The target is dienelactone hydrolase from Actinomycetes.

Target sequence: MAEIVLFHHALGLTSGVQEFAGALQDAGHTVHTPDLFEGRLFDVVEDGVAFAAETGRETLGARAGAAVESLPPDLVYAGMSMGCAYATQLLLTRPGGRGAFYLYGAVDPAWWEARWPAGVPAQAHQTADDPWREQEAEEGFEARVPDAELFVYEGDTHLFADPSTQDFDPVAAALAMERIQEFLGRL

Starting minibinder: MAETEEERERRRREVGEQVRALLRDGDLSPEELRFIRRLIRGLPPEGIPDRVRALYEAKQAAKAARRR

Computed backbone of the complex, before any changes:
């Protein structure tokens, strides 16, 4: 059983993110879902990205840091799209992280000019025809994260595991959750 | 004179509007699309406002040139 901090995507802390967290909680994990957008929700990704840019990386990063400040060091850091960056920043700067999993894209530790911590496994999950997909990010993830696992599912939507969005793909979402649960069981 | 919070908020809003315009109507090259795609990942904001503005202005200038 793991203690997880899960950072939401650019639409905000949607009911779908909370449902995803609920499935992990039902399996016996502890899941924290910080609200980096302080209650703001968006219907389309571009508007959420614009709002995040308006708010600023420093402000959102401070909110992410505050959310874990009182938590134990042996967290699993999880992120969804935009949230992957905040999860990774914390994993790279706090001691004792047990692992990471990422939805809707991969991260490259070189973006932080940092080395991935030894013995910390990670998974990334995305659809084959995700319009936001970036090959260089995937190559960096696999090159610089030891024991990286990258899963690519049939499909063409970005937020495929969020049932509150039009992107939801129940087949891809179920496969991703199965793999994440197996990953968490190995930690 | 230090920048007010109101001026900072206005600049943030301008960047957001430019990102939205580029995503919807930008006619982006593969490299330009790669840059914009990385914004959704919350990458460090080093130079992001200036780079977004420069790209937006280049695309607007190209549109104006085609209409001459």
């Amino acid at each position: 059983m793991a203690e997880i901090v899960l950072f939401h995507h650019a639409l905000g802390l949607t009911s779908g993110v909370q449902e995803f967290a609920g499935a992990l909680q039902d399996a016996g994990h502890t899941v924290h879902t910080p609200d980096l957008f302080e209650g703001r929700l968006f219907d389309v990704v571009e508007d959420g990205v614009a709002f995040a840019a308006e708010t600023g990386r420093e402000t959102l990063g401070a909110r992410a840091g505050a959310a874990v400040e009182s938590l134990p060091p042996d967290l699993v850091y999880a992120g969804m799209s935009m949230g992957c960056a905040y999860a990774t920043q914390l994993l790279l700067t706090r001691p004792g992280g047990r692992g990471a999993f990422y939805l809707y894209g991969a991260v490259d530790p070189a973006w932080w000019e940092a080395r991935w911590p030894a013995g910390v496994p990670a998974q990334a999950h995305q659809t084959a025809d995700d319009p936001w997909r970036e090959q260089e990010a995937e190559e960096g993830f696999e090159a610089r994260v030891p024991d990286a696992e990258l899963f690519v599912y049939e499909g063409d939507t970005h937020l495929f595991a969020d049932p509150s969005t039009q992107d939801f793909d129940p087949v891809a979402a179920a496969l991703a959750m199965e793999r994440i649960q197996e990953f968490l069981g190995r930690l | 004179m230090a920048e007010t919070e109101e001026e900072r908020e206005r600049r943030r809003r301008e960047v957001g509007e430019q990102v939205r315009a580029l995503l919807r109507d930008g006619d982006l090259s593969p490299e330009e699309l790669r840059f914009i795609r990385r914004l959704i990942r919350g990458l460090p904001p080093e130079g992001i406002p200036d780079r977004v503005r420069a790209l937006y202005e280049a695309k607007q200038a190209a549109k104006a040139a085609r209409r001459r």

All structures and effects here come from comparing computed models of the complex, not from measurements.

Trial 1 made Arg41→Asp in helix 2 of the starting binder, which had no reliable placement from which to read contacts. The mutation was predicted to stabilize the complex, and this design became the parent, the best so far. Asp41 rested against target Ala85. Perhaps a short acidic side chain suited that spot better than a long cation, though size and charge were not separated.

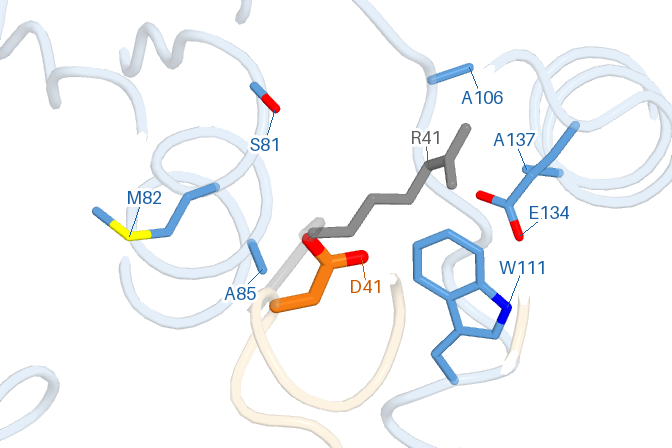
Arg41→Asp near target Met82, Ala85 and Glu134, with the old side chain gray, the new one orange and target residues blue. Throughout, dashed lines are the polar contacts of just the one model drawn; a bond that most other predictions lack is treated as absent in the text.

Trial 2, Arg13→Gly, removed a helix 1 side chain that lay against target Glu54. The predicted effect was neutral, so the parent stayed. Glycine only grazed Glu54, suggesting that this contact contributed little.

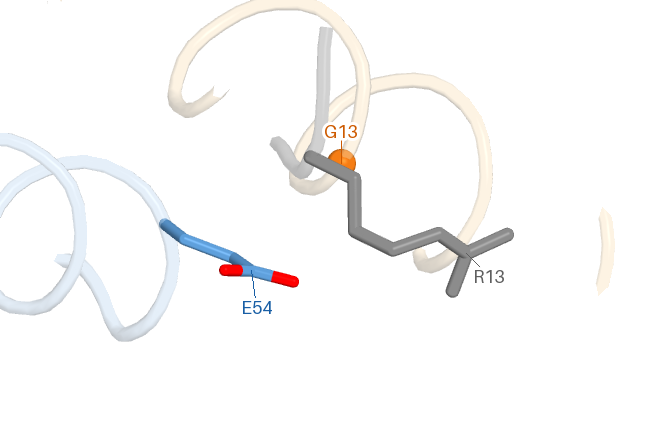
Arg13→Gly beside target Glu54.

In trial 3, Arg34→Tyr replaced a helix 2 residue salt-bridged to target Glu136. It scored level with the parent and was not kept. Tyrosine hydrogen-bonded to the target's Arg133 backbone and leaned on Glu134, which may have offset the lost bridge.

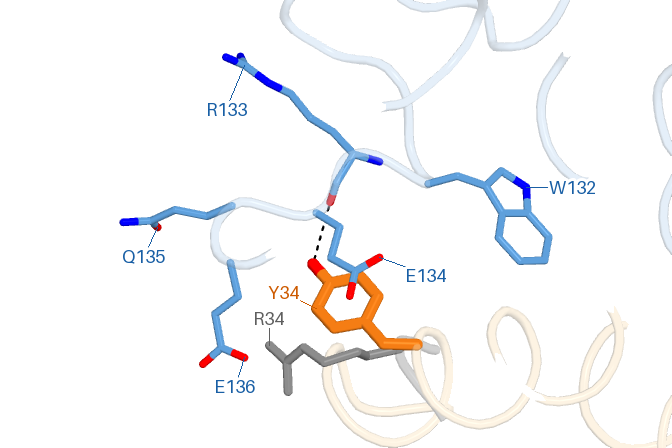
Arg34→Tyr with target Arg133, Glu134 and Glu136.

Trial 4 combined Leu33→Ile and Arg34→Phe in helix 2 with Pro44→Lys in the following loop. The old residues met target Trp132, Glu136 and Arg57, respectively. The set was predicted to destabilize the complex severely and was dropped. The binder could no longer be placed reliably. A β-branched residue beside Trp132 or a cation near Arg57 could have been responsible, but neither was tested alone.

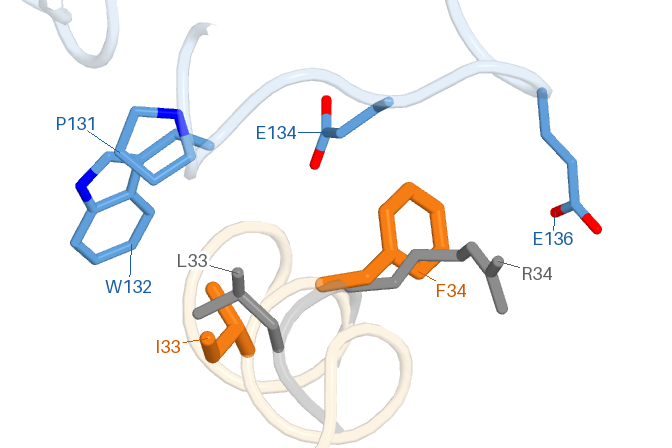
Leu33→Ile and Arg34→Phe with target Pro131, Trp132, Glu134 and Glu136.

Trial 5 tried Ile36→Ala in helix 2, where isoleucine only brushed target Val49. It scored far below the parent, so Ile36 stayed. No dependable binding mode remained, which so faint a contact does not explain. Isoleucine may have supported the binder's own helix packing.

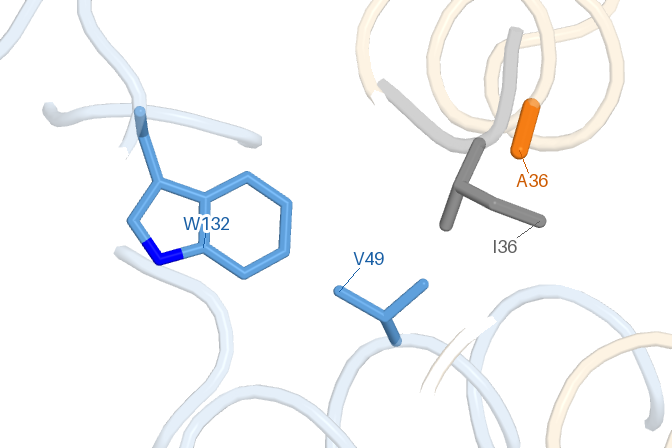
Ile36→Ala with target Val49 and Trp132.

Trial 6 made Gly16→Ala in helix 1, where glycine scarcely reached target Ala50, Ala53 and Glu54. This was predicted to improve binding and was carried forward. Alanine nestled against these residues, probably filling a small gap while also favoring the helix. Elsewhere, binder Leu33 gained contact with target Pro131, while binder Arg37 lost its salt bridge to target Glu134.

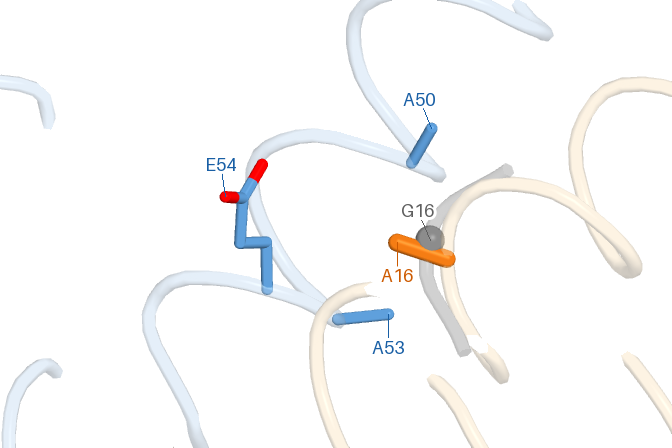
Gly16→Ala facing target Ala50, Ala53 and Glu54.

Trial 7 paired Arg38→Ser with Ile40→Val in helix 2. Arg38 had touched target Trp111 and salt-bridged to target Glu134, while Ile40 touched target Val49. The predicted effect was negative, and neither was kept. Ser38 had no lasting contact, whereas Val40 additionally reached target Ala52, Ala53 and Met82 and made a backbone hydrogen bond to Tyr86. Losing the arginine plausibly outweighed those gains, even though binder Arg34 and Arg37 now paired with Glu134.

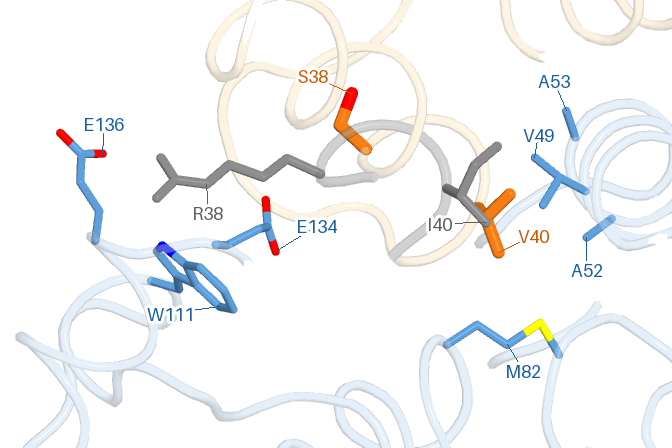
Arg38→Ser and Ile40→Val with target Val49, Met82, Trp111 and Glu134.

In trial 8, Arg12→Met changed a helix 1 residue that lay along target Glu54 and hydrogen-bonded to its backbone. The mutation was expected to hurt and was discarded. Methionine only skimmed target Ala53 and Glu54, and binder Ala16 lost touch with Ala53. The likely cause was that methionine's side chain cannot donate that hydrogen bond.

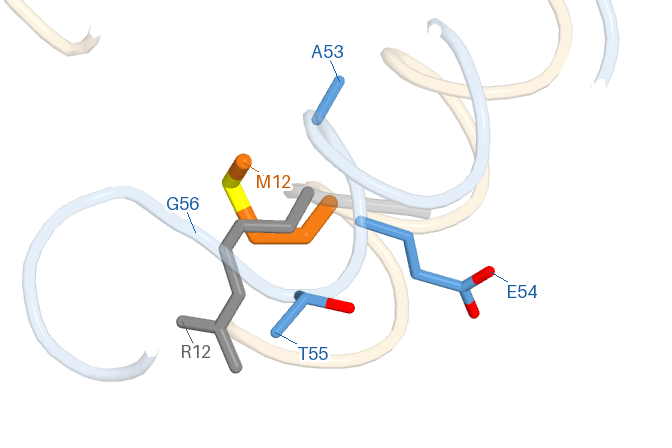
Arg12→Met near target Ala53, Glu54 and Thr55.

Trial 9 brought together Arg34→Gly and Ile40→Thr in helix 2 and Pro44→Ala in the loop. In this parent, Arg34 touched target Glu134, Ile40 touched target Val49, and Pro44 had no consistent partner. Predicted binding was essentially unchanged, and the parent stood. Gly34 hardly reached Glu134, Thr40 still met Val49, and Ala44 stayed free. A restored salt bridge from binder Arg37 to Glu134 may have helped compensate.

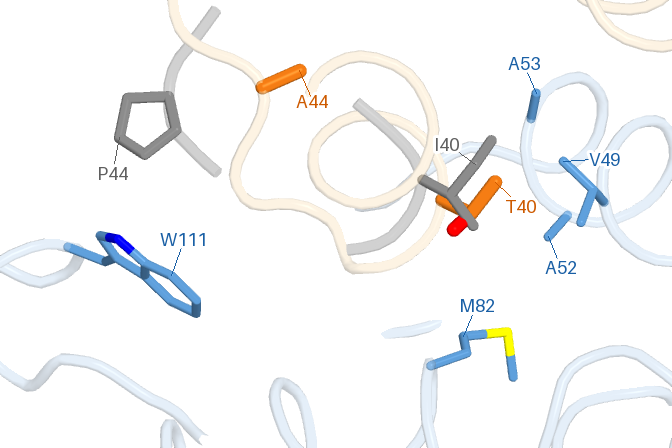
Ile40→Thr and Pro44→Ala with target Val49, Ala53, Met82 and Trp111.

Trial 10 combined Glu3→Leu, at an N-terminal position without regular target contact, and Arg34→Lys, at the helix 2 position touching target Glu134. The pair scored above the parent and replaced it. Leu3 remained unengaged and Lys34 only grazed target Glu134 and Glu136, but binder Val19 and Leu39 gained contacts with target Val49 and Ala53, respectively. The helices may have seated more closely, though neither mutation can be credited alone.

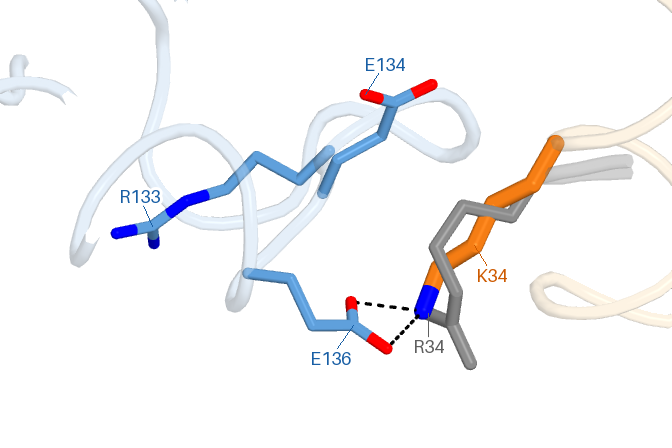
Arg34→Lys with target Arg133, Glu134 and Glu136.

Trial 11 made Glu32→Asp and Ile40→Ala in helix 2, plus Pro45→Asp in the loop. Only Ile40 had engaged the target, by now touching Val49, Ala52, Ala53 and Met82, with a backbone hydrogen bond to Tyr86. The predicted effect was positive, and all three were kept. Ala40 retained just Val49, and neither aspartate found a partner. Binder Arg38 and Glu46 gained salt bridges to target Glu136 and Arg57, respectively, and binder Pro44 met target Trp112. The smaller residue may have allowed this adjustment, but the aspartates could also have contributed.

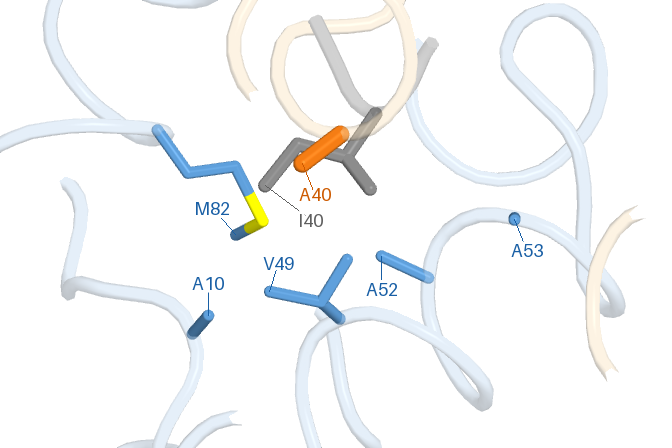
Ile40→Ala with target Val49, Ala52, Ala53 and Met82.

Trial 12, Val19→Ile, enlarged a helix 1 residue seated on target Val49 and Ala50. It was predicted to impair binding, so valine stayed. Isoleucine made only glancing contacts with these and Ala53, and binder Arg20 no longer rested on target Glu46. The extra carbon probably did not fit between the helices.

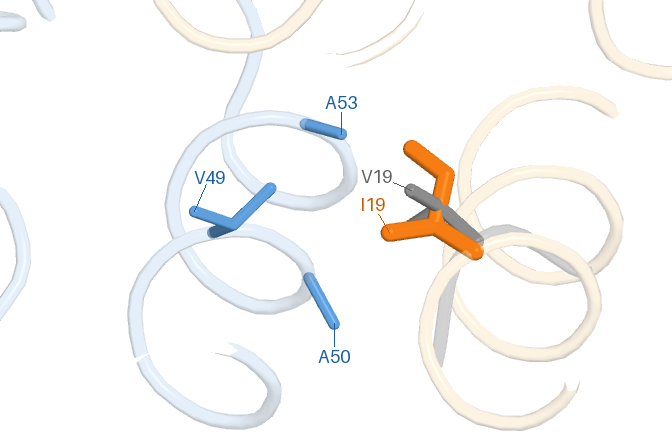
Val19→Ile facing target Val49, Ala50 and Ala53.

In trial 13, Pro44→Asp replaced the loop residue lying against target Trp112. The variant scored below the parent and was dropped. Asp44 made a backbone hydrogen bond to target Arg57, but binder Val19 lost its packing and binder Arg38 its bridge to target Glu136. Proline's rigid, nonpolar ring may have suited this parent's placement better than a charge.

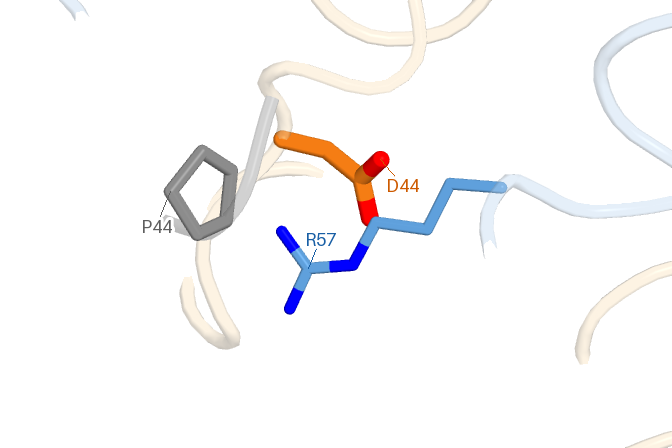
Pro44→Asp near target Arg57, with the old binder overlaid on the new pose.

Trial 14 tested Pro30→Lys early in helix 2, where proline had no persistent target contact. It was expected neither to help nor to hurt and was not adopted. Lysine hydrogen-bonded to the target's Asp130 backbone and touched Pro131, while binder Arg37 lost its hydrogen bond to target Trp132, possibly an even trade.

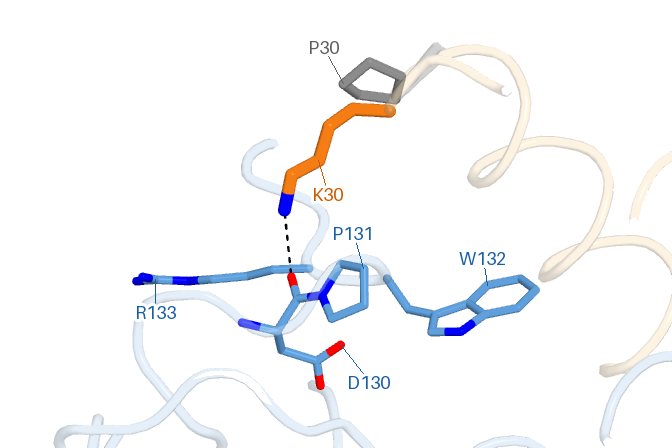
Pro30→Lys with target Asp130, Pro131 and Trp132.

Trial 15 combined Ala2→Pro near the N-terminus with Pro44→Asp and Glu46→Asp in the loop. Ala2 had no stable partner, Pro44 touched target Trp112, and binder Glu46 salt-bridged to target Arg57. The set was predicted to destabilize the complex and was rejected. Asp44 again made a backbone hydrogen bond to Arg57, Pro2 and Asp46 held no contact, and binder Val19 again lost its packing. The resemblance to trial 13 suggests that Asp44 could account for the result.

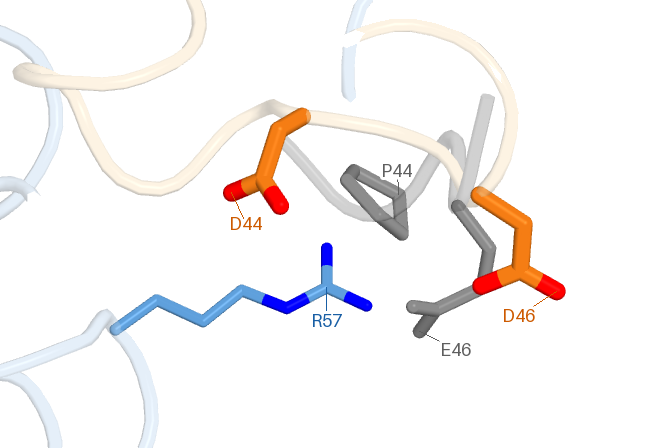
Pro44→Asp and Glu46→Asp near target Arg57, with the old binder overlaid on the new pose.

Trial 16 made Arg37→Ser in helix 2, where arginine lay against target Trp132 and hydrogen-bonded to the backbones of target Tyr104 and Trp132. The predicted effect was strongly negative, so Arg37 stayed. Serine still touched Trp132 but made neither bond, and binder Arg20, Arg38 and Pro44 also lost contacts. Arginine's reach and multiple donors probably anchored the wider interface.

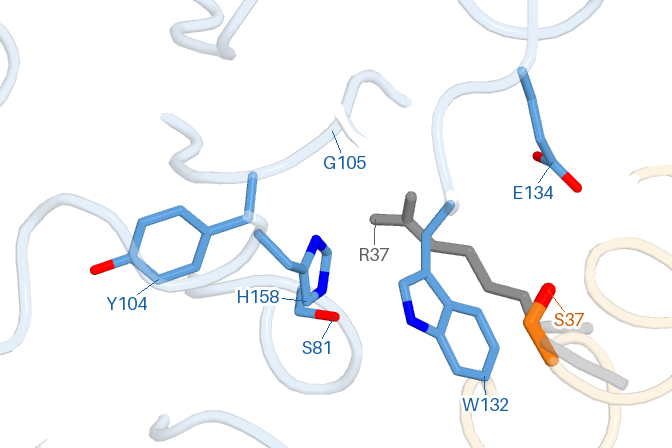
Arg37→Ser with target Tyr104, Gly105, Trp132 and Glu134.

The best design came from trial 11 and scored far above the start, with a confidently predicted interface. It carried Glu3→Leu, Gly16→Ala, Glu32→Asp, Arg34→Lys, Ile40→Ala, Arg41→Asp and Pro45→Asp.

Final sequence: MALTEEERERRRREVAEQVRALLRDGDLSPEDLKFIRRLADGLPDEGIPDRVRALYEAKQAAKAARRR

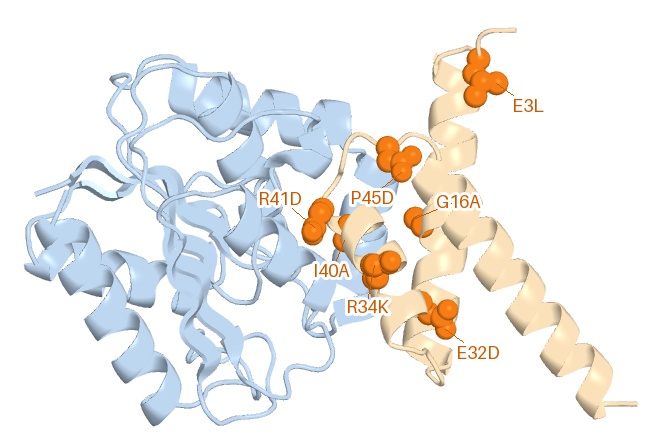
The final complex, with the target pale blue, the binder pale orange and side chains that differ from the start as orange spheres.

Against this target, the predictions favor compact nonpolar side chains (binder Ala16, Val19 and Ala40) along the target helix bearing Val49, Ala50 and Ala53. They favor arginines that reach the target backbone: binder Arg37 at Tyr104 and Trp132, and binder Arg12 at Glu54. Binder Arg38 suits the target's acidic Glu134 and Glu136, while binder Leu33 and Ile36 supply hydrophobic cover for target Trp132. The preferred design also sets binder Asp41 on target Ala85, binder Pro44 on target Trp112 and binder Glu46 opposite target Arg57.

Binder positions 13, 30 and 34 appeared fairly tolerant. The predictions argue against giving up the arginines at 12, 37 and probably 38, shrinking Ile36, enlarging Val19, returning arginine to 41 or putting aspartate at 44.